# Fitting a helical minibinder to a TetR/AcrR family protein

The target was a TetR/AcrR family transcriptional regulator C-terminal domain-containing protein from *Candidatus* Protofrankia californiensis.

Target sequence: SGRFPDLFQTMWASGGKEVIEALAGRMARLAHAGHLEITDPAVAAAQFVGLVLGDLPLMTVFAPDAVTPAYRDGIAGAGVDTFLRAFGRRPPK

Starting 90-residue minibinder: NESKKSFLYFMLYQIFNLIEEYKKVVEKLEEEEDDEGGNEYDVVKILILKENAEVVLESMEKNVKKLDGDEDEELREAFERAIENFKDLA

Computed backbone of the complex, before any changes:
Amino acid sequence: SGRFPDLFQTMWASGGKEVIEALAGRMARLAHAGHLEITDPAVAAAQFVGLVLGDLPLMTVFAPDAVTPAYRDGIAGAGVDTFLRAFGRRPPK
Amino acid sequence: NESKKSFLYFMLYQIFNLIEEYKKVVEKLEEEEDDEGGNEYDVVKILILKENAEVVLESMEKNVKKLDGDEDEELREAFERAIENFKDLA
Repeated sequence: SGRFPDLFQTMWASGGKEVIEALAGRMARLAHAGHLEITDPAVAAAQFVGLVLGDLPLMTVFAPDAVTPAYRDGIAGAGVDTFLRAFGRRPPK
Repeated sequence: NESKKSFLYFMLYQIFNLIEEYKKVVEKLEEEEDDEGGNEYDVVKILILKENAEVVLESMEKNVKKLDGDEDEELREAFERAIENFKDLA
């Protein structure tokens, strides 16, 4: 079924906004400590969550058999690395 | 209620991803401890992963306490297992 809009609304209404806001505060502290370069911590936090999740919300609904542990690890690892290339003070070589 | 269960499953997936990445980075650093040079990239990666896992775990702990029915047992046990796994790493 086309349940994706309901899932997103459920996530946001049930506490997803609070998670993003708490994460933004921690990202701001990491930026203040010199580890990250962030213009807008709330945007950076939302982008981190999106990068770490990748296509998992859609794949879980439409192709759950393809969502293996290795697939999830690959998405999360690539997401963190991409985040650090964009927001890290000292990007990886 | 189903909206709460959907949120908790979503959070469970996110925390498992973060725990697995945290384990991989910690294992890498332990293997390289003899190399003298700090890997600043991996240190920052650990800090980000730890901060994010803590935020998600705090949210999961709040929400799992609202699960007290027998039909919620599988979800509750999965969250409690994820919480314990991360605390053992920290």

The starting design laid two helices against the target. The first ran from the target's Thr10 and Met11 past Leu53 to Arg72 and Asp73. The second covered the target's Leu23, Leu30, Phe48 and Leu84, and formed salt bridges with its Arg26 and Asp81.

All structures and binding outcomes here were predicted by computation, and none was measured. Substituted residues are always the binder's, and the residues they touch are the target's.

## 1. Position 17

The first mutant had leucine in place of Asn17, which rested on the target's Arg72 and Ala76. It ranked better and became the working design. Leu17 kept both contacts and added Val52, Leu53 and Leu56, a nonpolar patch that probably suited hydrocarbon better than an amide.

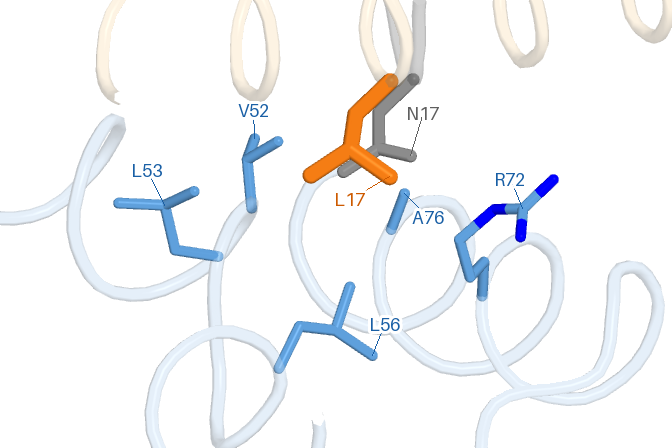
Leucine (orange) in place of Asn17 (gray), with target Val52, Leu53, Leu56, Arg72 and Ala76 (blue). Throughout, dashed lines are the polar contacts of just the one model drawn; some don't hold up in repeat predictions, and the text doesn't count them.

## 2. Positions 3, 13 and 20

Isoleucine stood in place of Ser3, leucine in place of Tyr13 and serine in place of Glu20. Ser3 had touched the target's Thr10, Tyr13 had hydrogen-bonded to Thr60 and the Leu56 backbone, and Glu20 had grazed Asp73. Computed binding held about level, and the substitutions were dropped. Ile3 reached Leu7, Leu13 reached Leu53 and Ser20 hydrogen-bonded to Asp73, perhaps offsetting tyrosine's lost bonds.

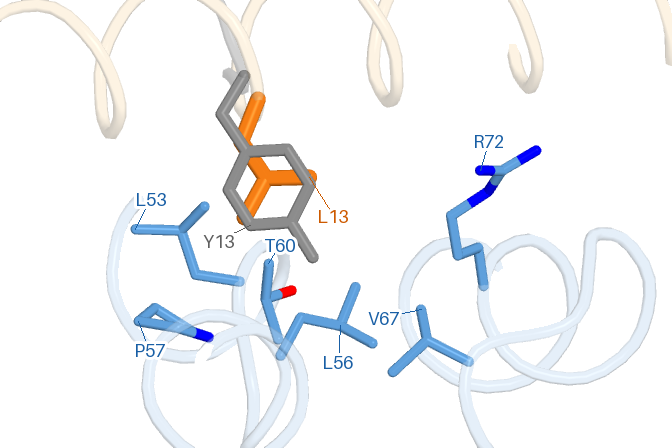
Leucine in place of Tyr13, with target Leu53, Leu56, Pro57 and Thr60.

## 3. Position 4

Arginine went in place of Lys4, which brushed the target's Ser14. The mutant ranked about the same and was set aside. Arginine retained both the charge and the marginal contact.

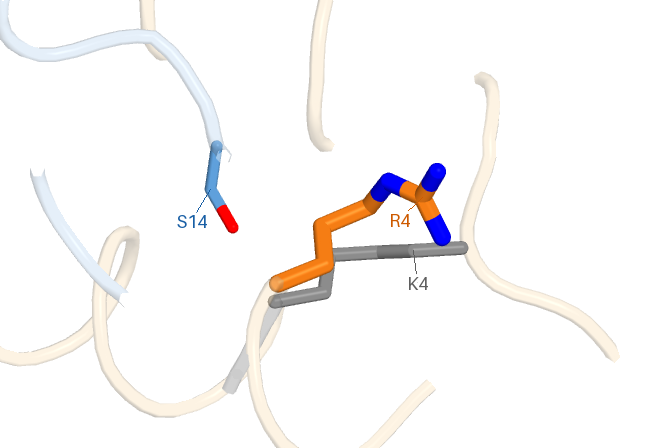
Arginine in place of Lys4, with target Ser14.

## 4. Positions 17 and 21

This mutant had alanine in place of Leu17, on the target's Val52 patch, and leucine in place of Glu21, beside Asp73 and Gly77. It scored below the working design. Leu21 met Ala76 and Gly77, but Ala17 reached only Arg72, suggesting a cost for uncovering the patch.

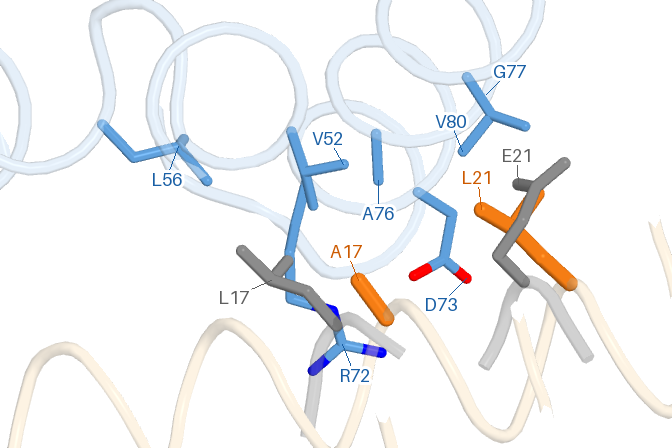
Alanine in place of Leu17 and leucine in place of Glu21, with target Val52, Leu56, Arg72 and Ala76.

## 5. Positions 6 and 21

Phenylalanine went in place of Ser6, which had no steady partner, and glutamine in place of Glu21, near the target's Asp73. Computed binding went up, and both were kept. Phe6 grazed Leu7, while Gln21 hydrogen-bonded to Asp73 and touched Ala76. Relief of repulsion between two acids may have helped, though neither substitution was tested alone.

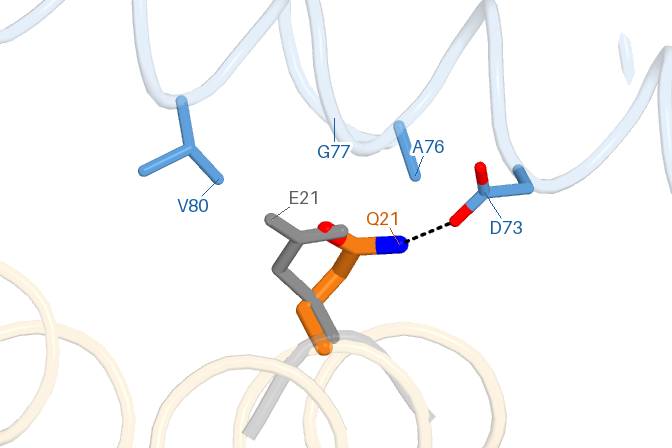
Glutamine in place of Glu21, with target Asp73, Ala76 and Gly77.

## 6. Positions 14, 48 and 63

The substitutions were phenylalanine in place of Gln14, leucine in place of Ile48 and glutamine in place of Asn63. Gln14 had touched the target's Val52 and Leu53; Ile48 had met Leu36, Phe48, Phe83 and Leu84; Asn63 had brushed Ser14. The mutant ranked better, and all three were carried forward.

Phe14 added the target's Phe48 and Val49, Leu48 exchanged Leu36 for Met27 and Leu30, and Gln63 stayed peripheral. Fuller hydrophobic packing was a likely reason, but the credit could not be divided.

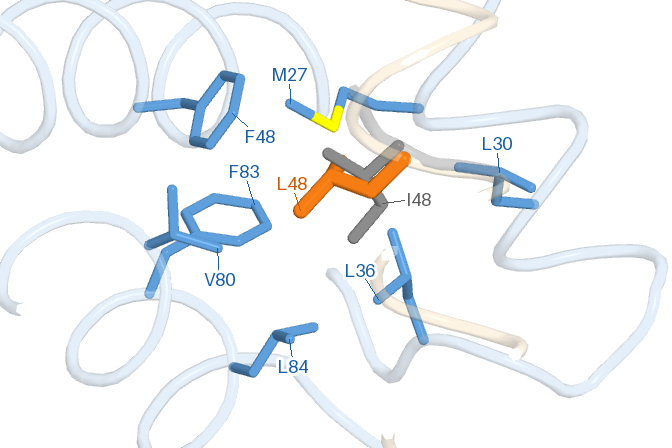
Leucine in place of Ile48, with target Met27, Leu30, Phe48, Phe83 and Leu84.

## 7. Positions 11, 13 and 40

Glutamate stood in place of the binder's Met11, glutamine in place of Tyr13 and lysine in place of Glu40. The methionine had grazed the target's Val19 and Val49, Tyr13 had engaged Leu56 and Thr60, and Glu40 had paired with Arg90. Computed binding went down. Glu11 brought charge near nonpolar Val19, Gln13 made only faint contacts, and Lys40 traded the salt bridge for a hydrogen bond to the Arg89 backbone. Any of these could have contributed.

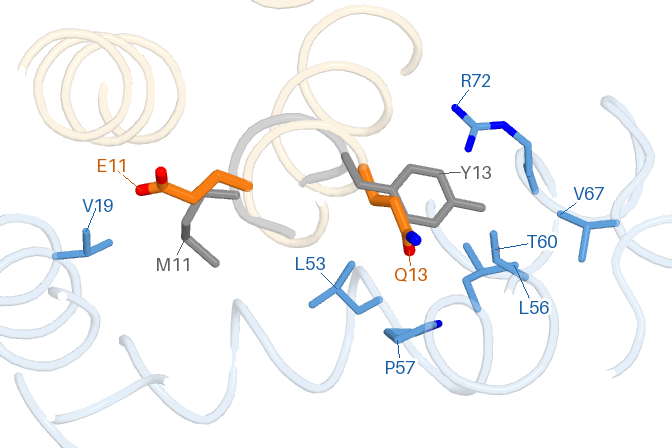
Glutamine in place of Tyr13 and glutamate in place of binder Met11, with target Val19, Leu56 and Thr60.

## 8. Positions 13, 14 and 24

This mutant carried phenylalanine in place of Tyr13, arginine in place of Phe14 and arginine in place of Lys24. The old residues had engaged the target's Thr60, Val52 patch and Asp73, respectively. It ranked far worse. Arg24 preserved the salt bridge, but Phe13 lost the hydrogen bond and Arg14 retained only Val49. Since Tyr13 had been replaced without net loss in mutant 2, charge in the hydrophobic patch was the likeliest cause.

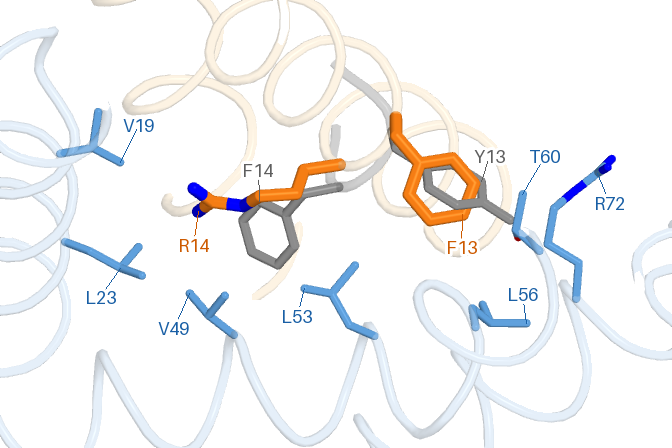
Phenylalanine in place of Tyr13 and arginine in place of Phe14, with target Val49, Leu53, Leu56 and Thr60.

## 9. Positions 21 and 48

Phenylalanine went in place of Gln21, a partner of the target's Asp73, and tyrosine in place of Leu48, nestled against Met27, Leu30 and Phe83. The mutant scored far below the working design. No reliable bound arrangement emerged, so contacts could not explain why. Tyrosine may have been too bulky or polar for the pocket.

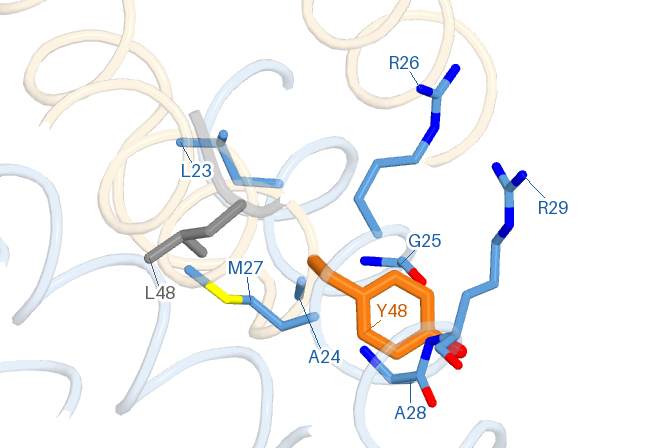
Tyrosine in place of Leu48, overlaid on the working design's pose, with target Leu23, Arg26 and Met27.

## 10. Position 10

Threonine stood in place of Phe10, which lay against the target's Met11, Leu53 and Pro57. Computed binding went up, making this the working design. The threonine only brushed Leu53, and hydrogen bonds were lost elsewhere, so the contacts did not explain the gain.

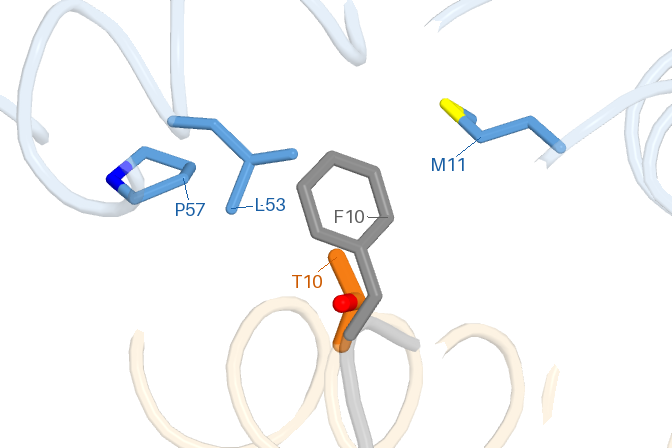
Threonine in place of Phe10, with target Met11, Leu53 and Pro57.

## 11. Positions 45, 51 and 56

The mutant combined asparagine in place of Lys45, tyrosine in place of Glu51 and leucine in place of Val56. Lys45 had paired with the target's Asp81 and Glu51 with Arg26, while Val56 had touched Val19 and Leu23. It ranked far worse. Leu56 kept valine's partners, but both salt bridges vanished, along with position 45's contact with Val80. These losses probably acted together.

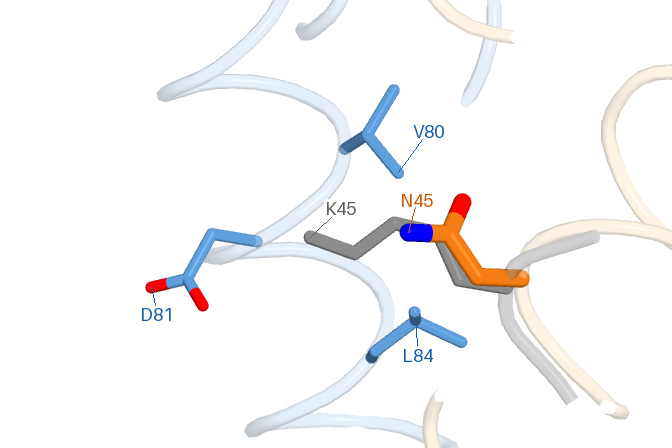
Asparagine in place of Lys45, with target Val80, Asp81 and Leu84.

## 12. Position 11

Leucine went in place of the binder's Met11, which skimmed the target's Val19 and Val49. This scored below the working design. Leu11 sat more firmly on Val19 while contacts elsewhere came and went, leaving no clear explanation.

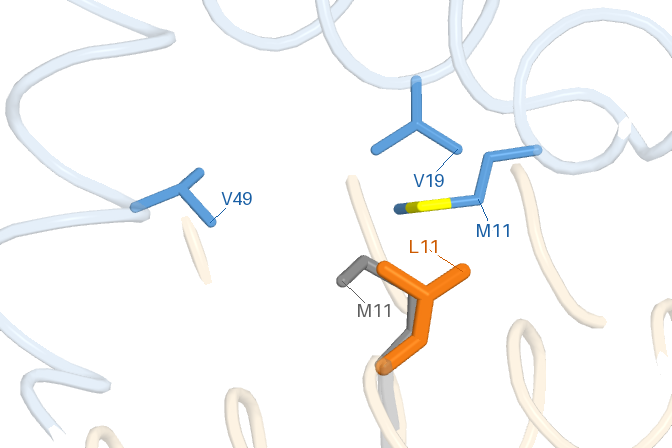
Leucine in place of binder Met11, with the target's Met11, Val19 and Val49.

## 13. Positions 4 and 47

Arginine stood in place of Lys4, near the target's Ser14, and lysine in place of Leu47, against His35. The ranking hardly moved, and neither was kept. Arg4 stayed marginal, while Lys47 hydrogen-bonded to His35, perhaps compensating for lost packing.

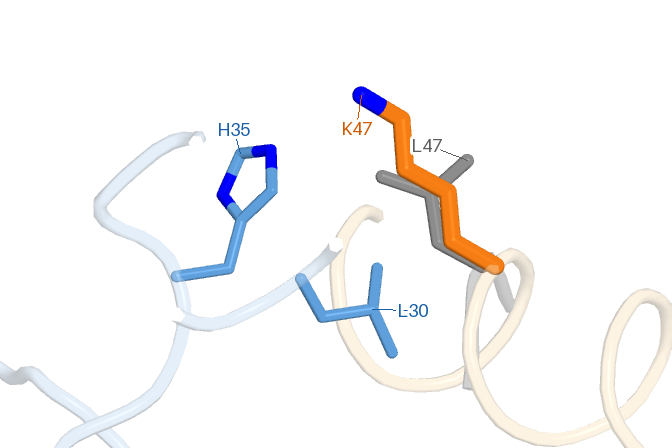
Lysine in place of Leu47, with target Leu30 and His35.

## 14. Position 20

Serine was tried alone in place of Glu20, which grazed the target's Asp73. Computed binding was essentially unchanged, so glutamate stayed. Ser20 hydrogen-bonded to Asp73, but the binder's Lys24 lost its salt bridge there, possibly an even trade.

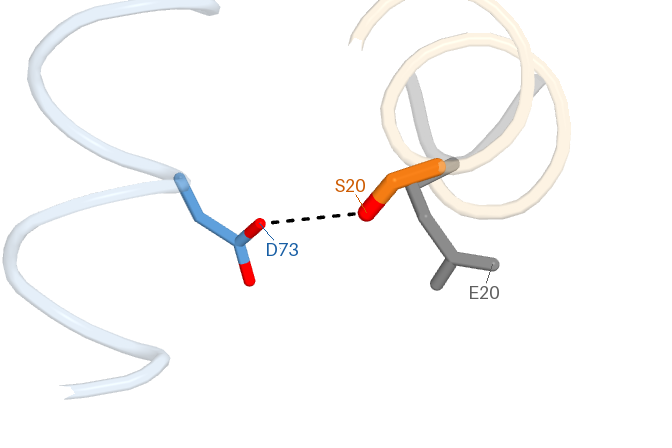
Serine in place of Glu20, with target Asp73.

## 15. Position 4

Arginine again went in place of Lys4, at the edge of the target's Ser14. It scored about level and was not retained. Arg4 found no steady partner, consistent with a peripheral position.

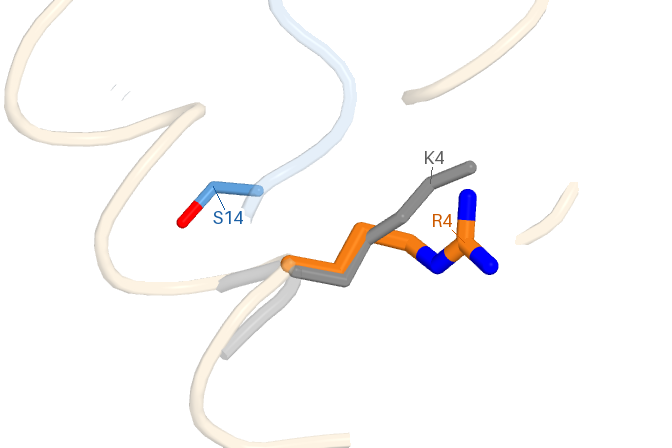
Arginine in place of Lys4, with target Ser14.

## 16. Position 51

Lysine stood in place of Glu51, which held the target's Arg26 by a salt bridge and a backbone hydrogen bond. Computed binding went down sharply. Lys51 lay against Arg26 with neither bond, and the binder's Glu54 also lost its bridge. Repulsion between positive charges was the probable cause.

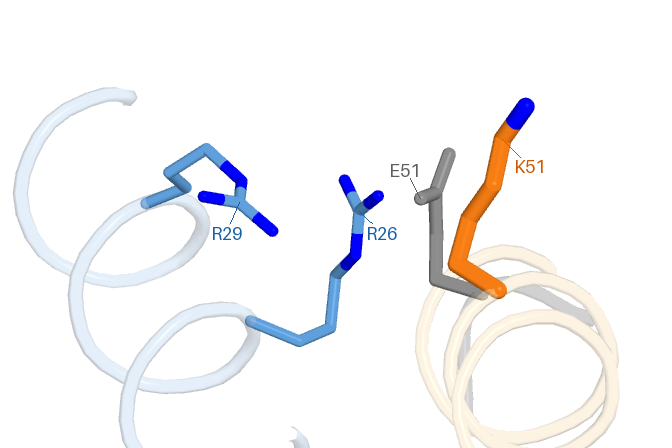
Lysine in place of Glu51, with target Arg26 and Arg29.

## 17. Position 52

Alanine went in place of Asn52, which rested on the target's Leu23 and Phe48. The mutant ranked about the same and was dropped. Ala52 scarcely reached either residue, suggesting that the amide had gained little from these nonpolar neighbors.

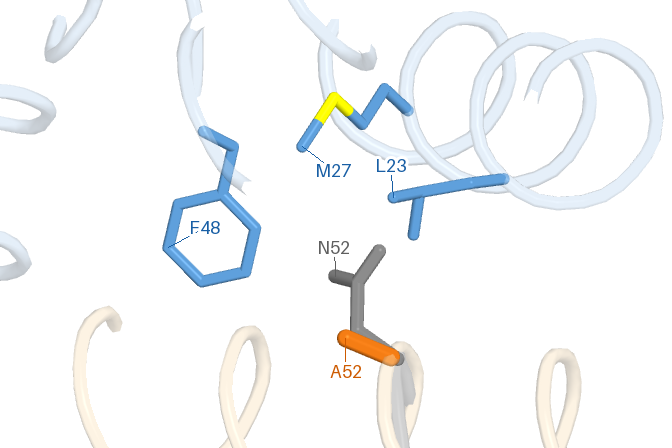
Alanine in place of Asn52, with target Leu23, Met27 and Phe48.

## 18. Positions 39, 44 and 51

This mutant had arginine in place of Asn39, a loop residue without steady contacts; threonine in place of Val44, against the target's His35; and aspartate in place of Glu51, paired with Arg26. It scored about level, and the working design stood. Arg39 remained free, Thr44 still touched His35, and Asp51 kept only the backbone hydrogen bond. That salt bridge thus seemed dispensable while the position stayed acidic.

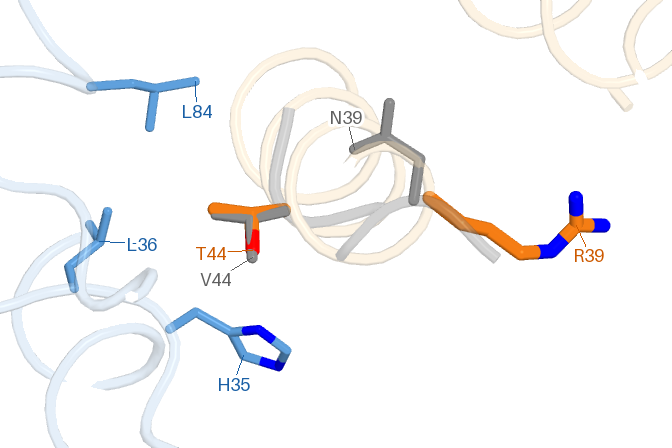
Threonine in place of Val44 and arginine in place of Asn39, with target His35, Leu36 and Leu84.

## What this target wants from a binder

Mutant 10 was the best design, ranking far better than the start, with a confidently predicted interface. It carried Phe6, Thr10, Phe14, Leu17, Gln21, Leu48 and Gln63.

Final sequence: NESKKFFLYTMLYFIFLLIEQYKKVVEKLEEEEDDEGGNEYDVVKILLLKENAEVVLESMEKQVKKLDGDEDEELREAFERAIENFKDLA

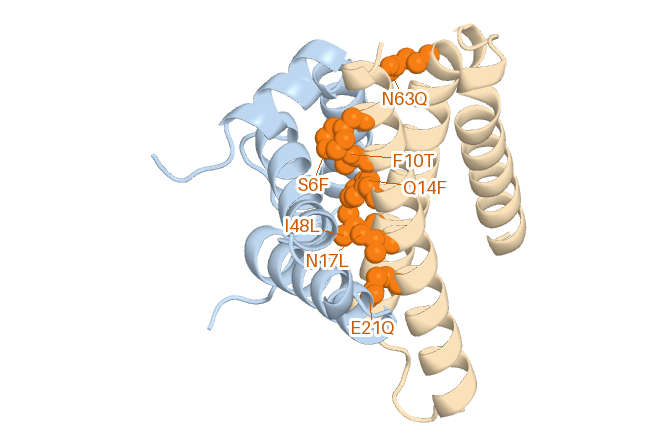
The final complex, with the target pale blue, the binder pale orange and side chains that differ from the start as orange spheres.

The predictions favored a hydrophobic center: binder Phe14 and Leu17 over the target's Val52 patch, and binder Leu48 among the target's Met27, Leu30, Phe48, Phe83 and Leu84. Of these, only Leu17 was tested alone.

Around that center they favored complementary polar groups: acids at binder positions 51, 54 and 58 facing Arg26, Lys45 facing Asp81, and neutral Gln21 beside Asp73. Threonine outranked phenylalanine at binder position 10, and methionine outranked leucine at 11, although each made less contact. Binder positions 4, 20, 39, 44, 47 and 52 tolerated the substitutions tried.

The clearest thing to avoid was positive charge at binder position 51. Combined substitutions also argued, less directly, against charge at 14, a small side chain at 17, loss of lysine at 45, and aromatic rings at 21 and 48 together.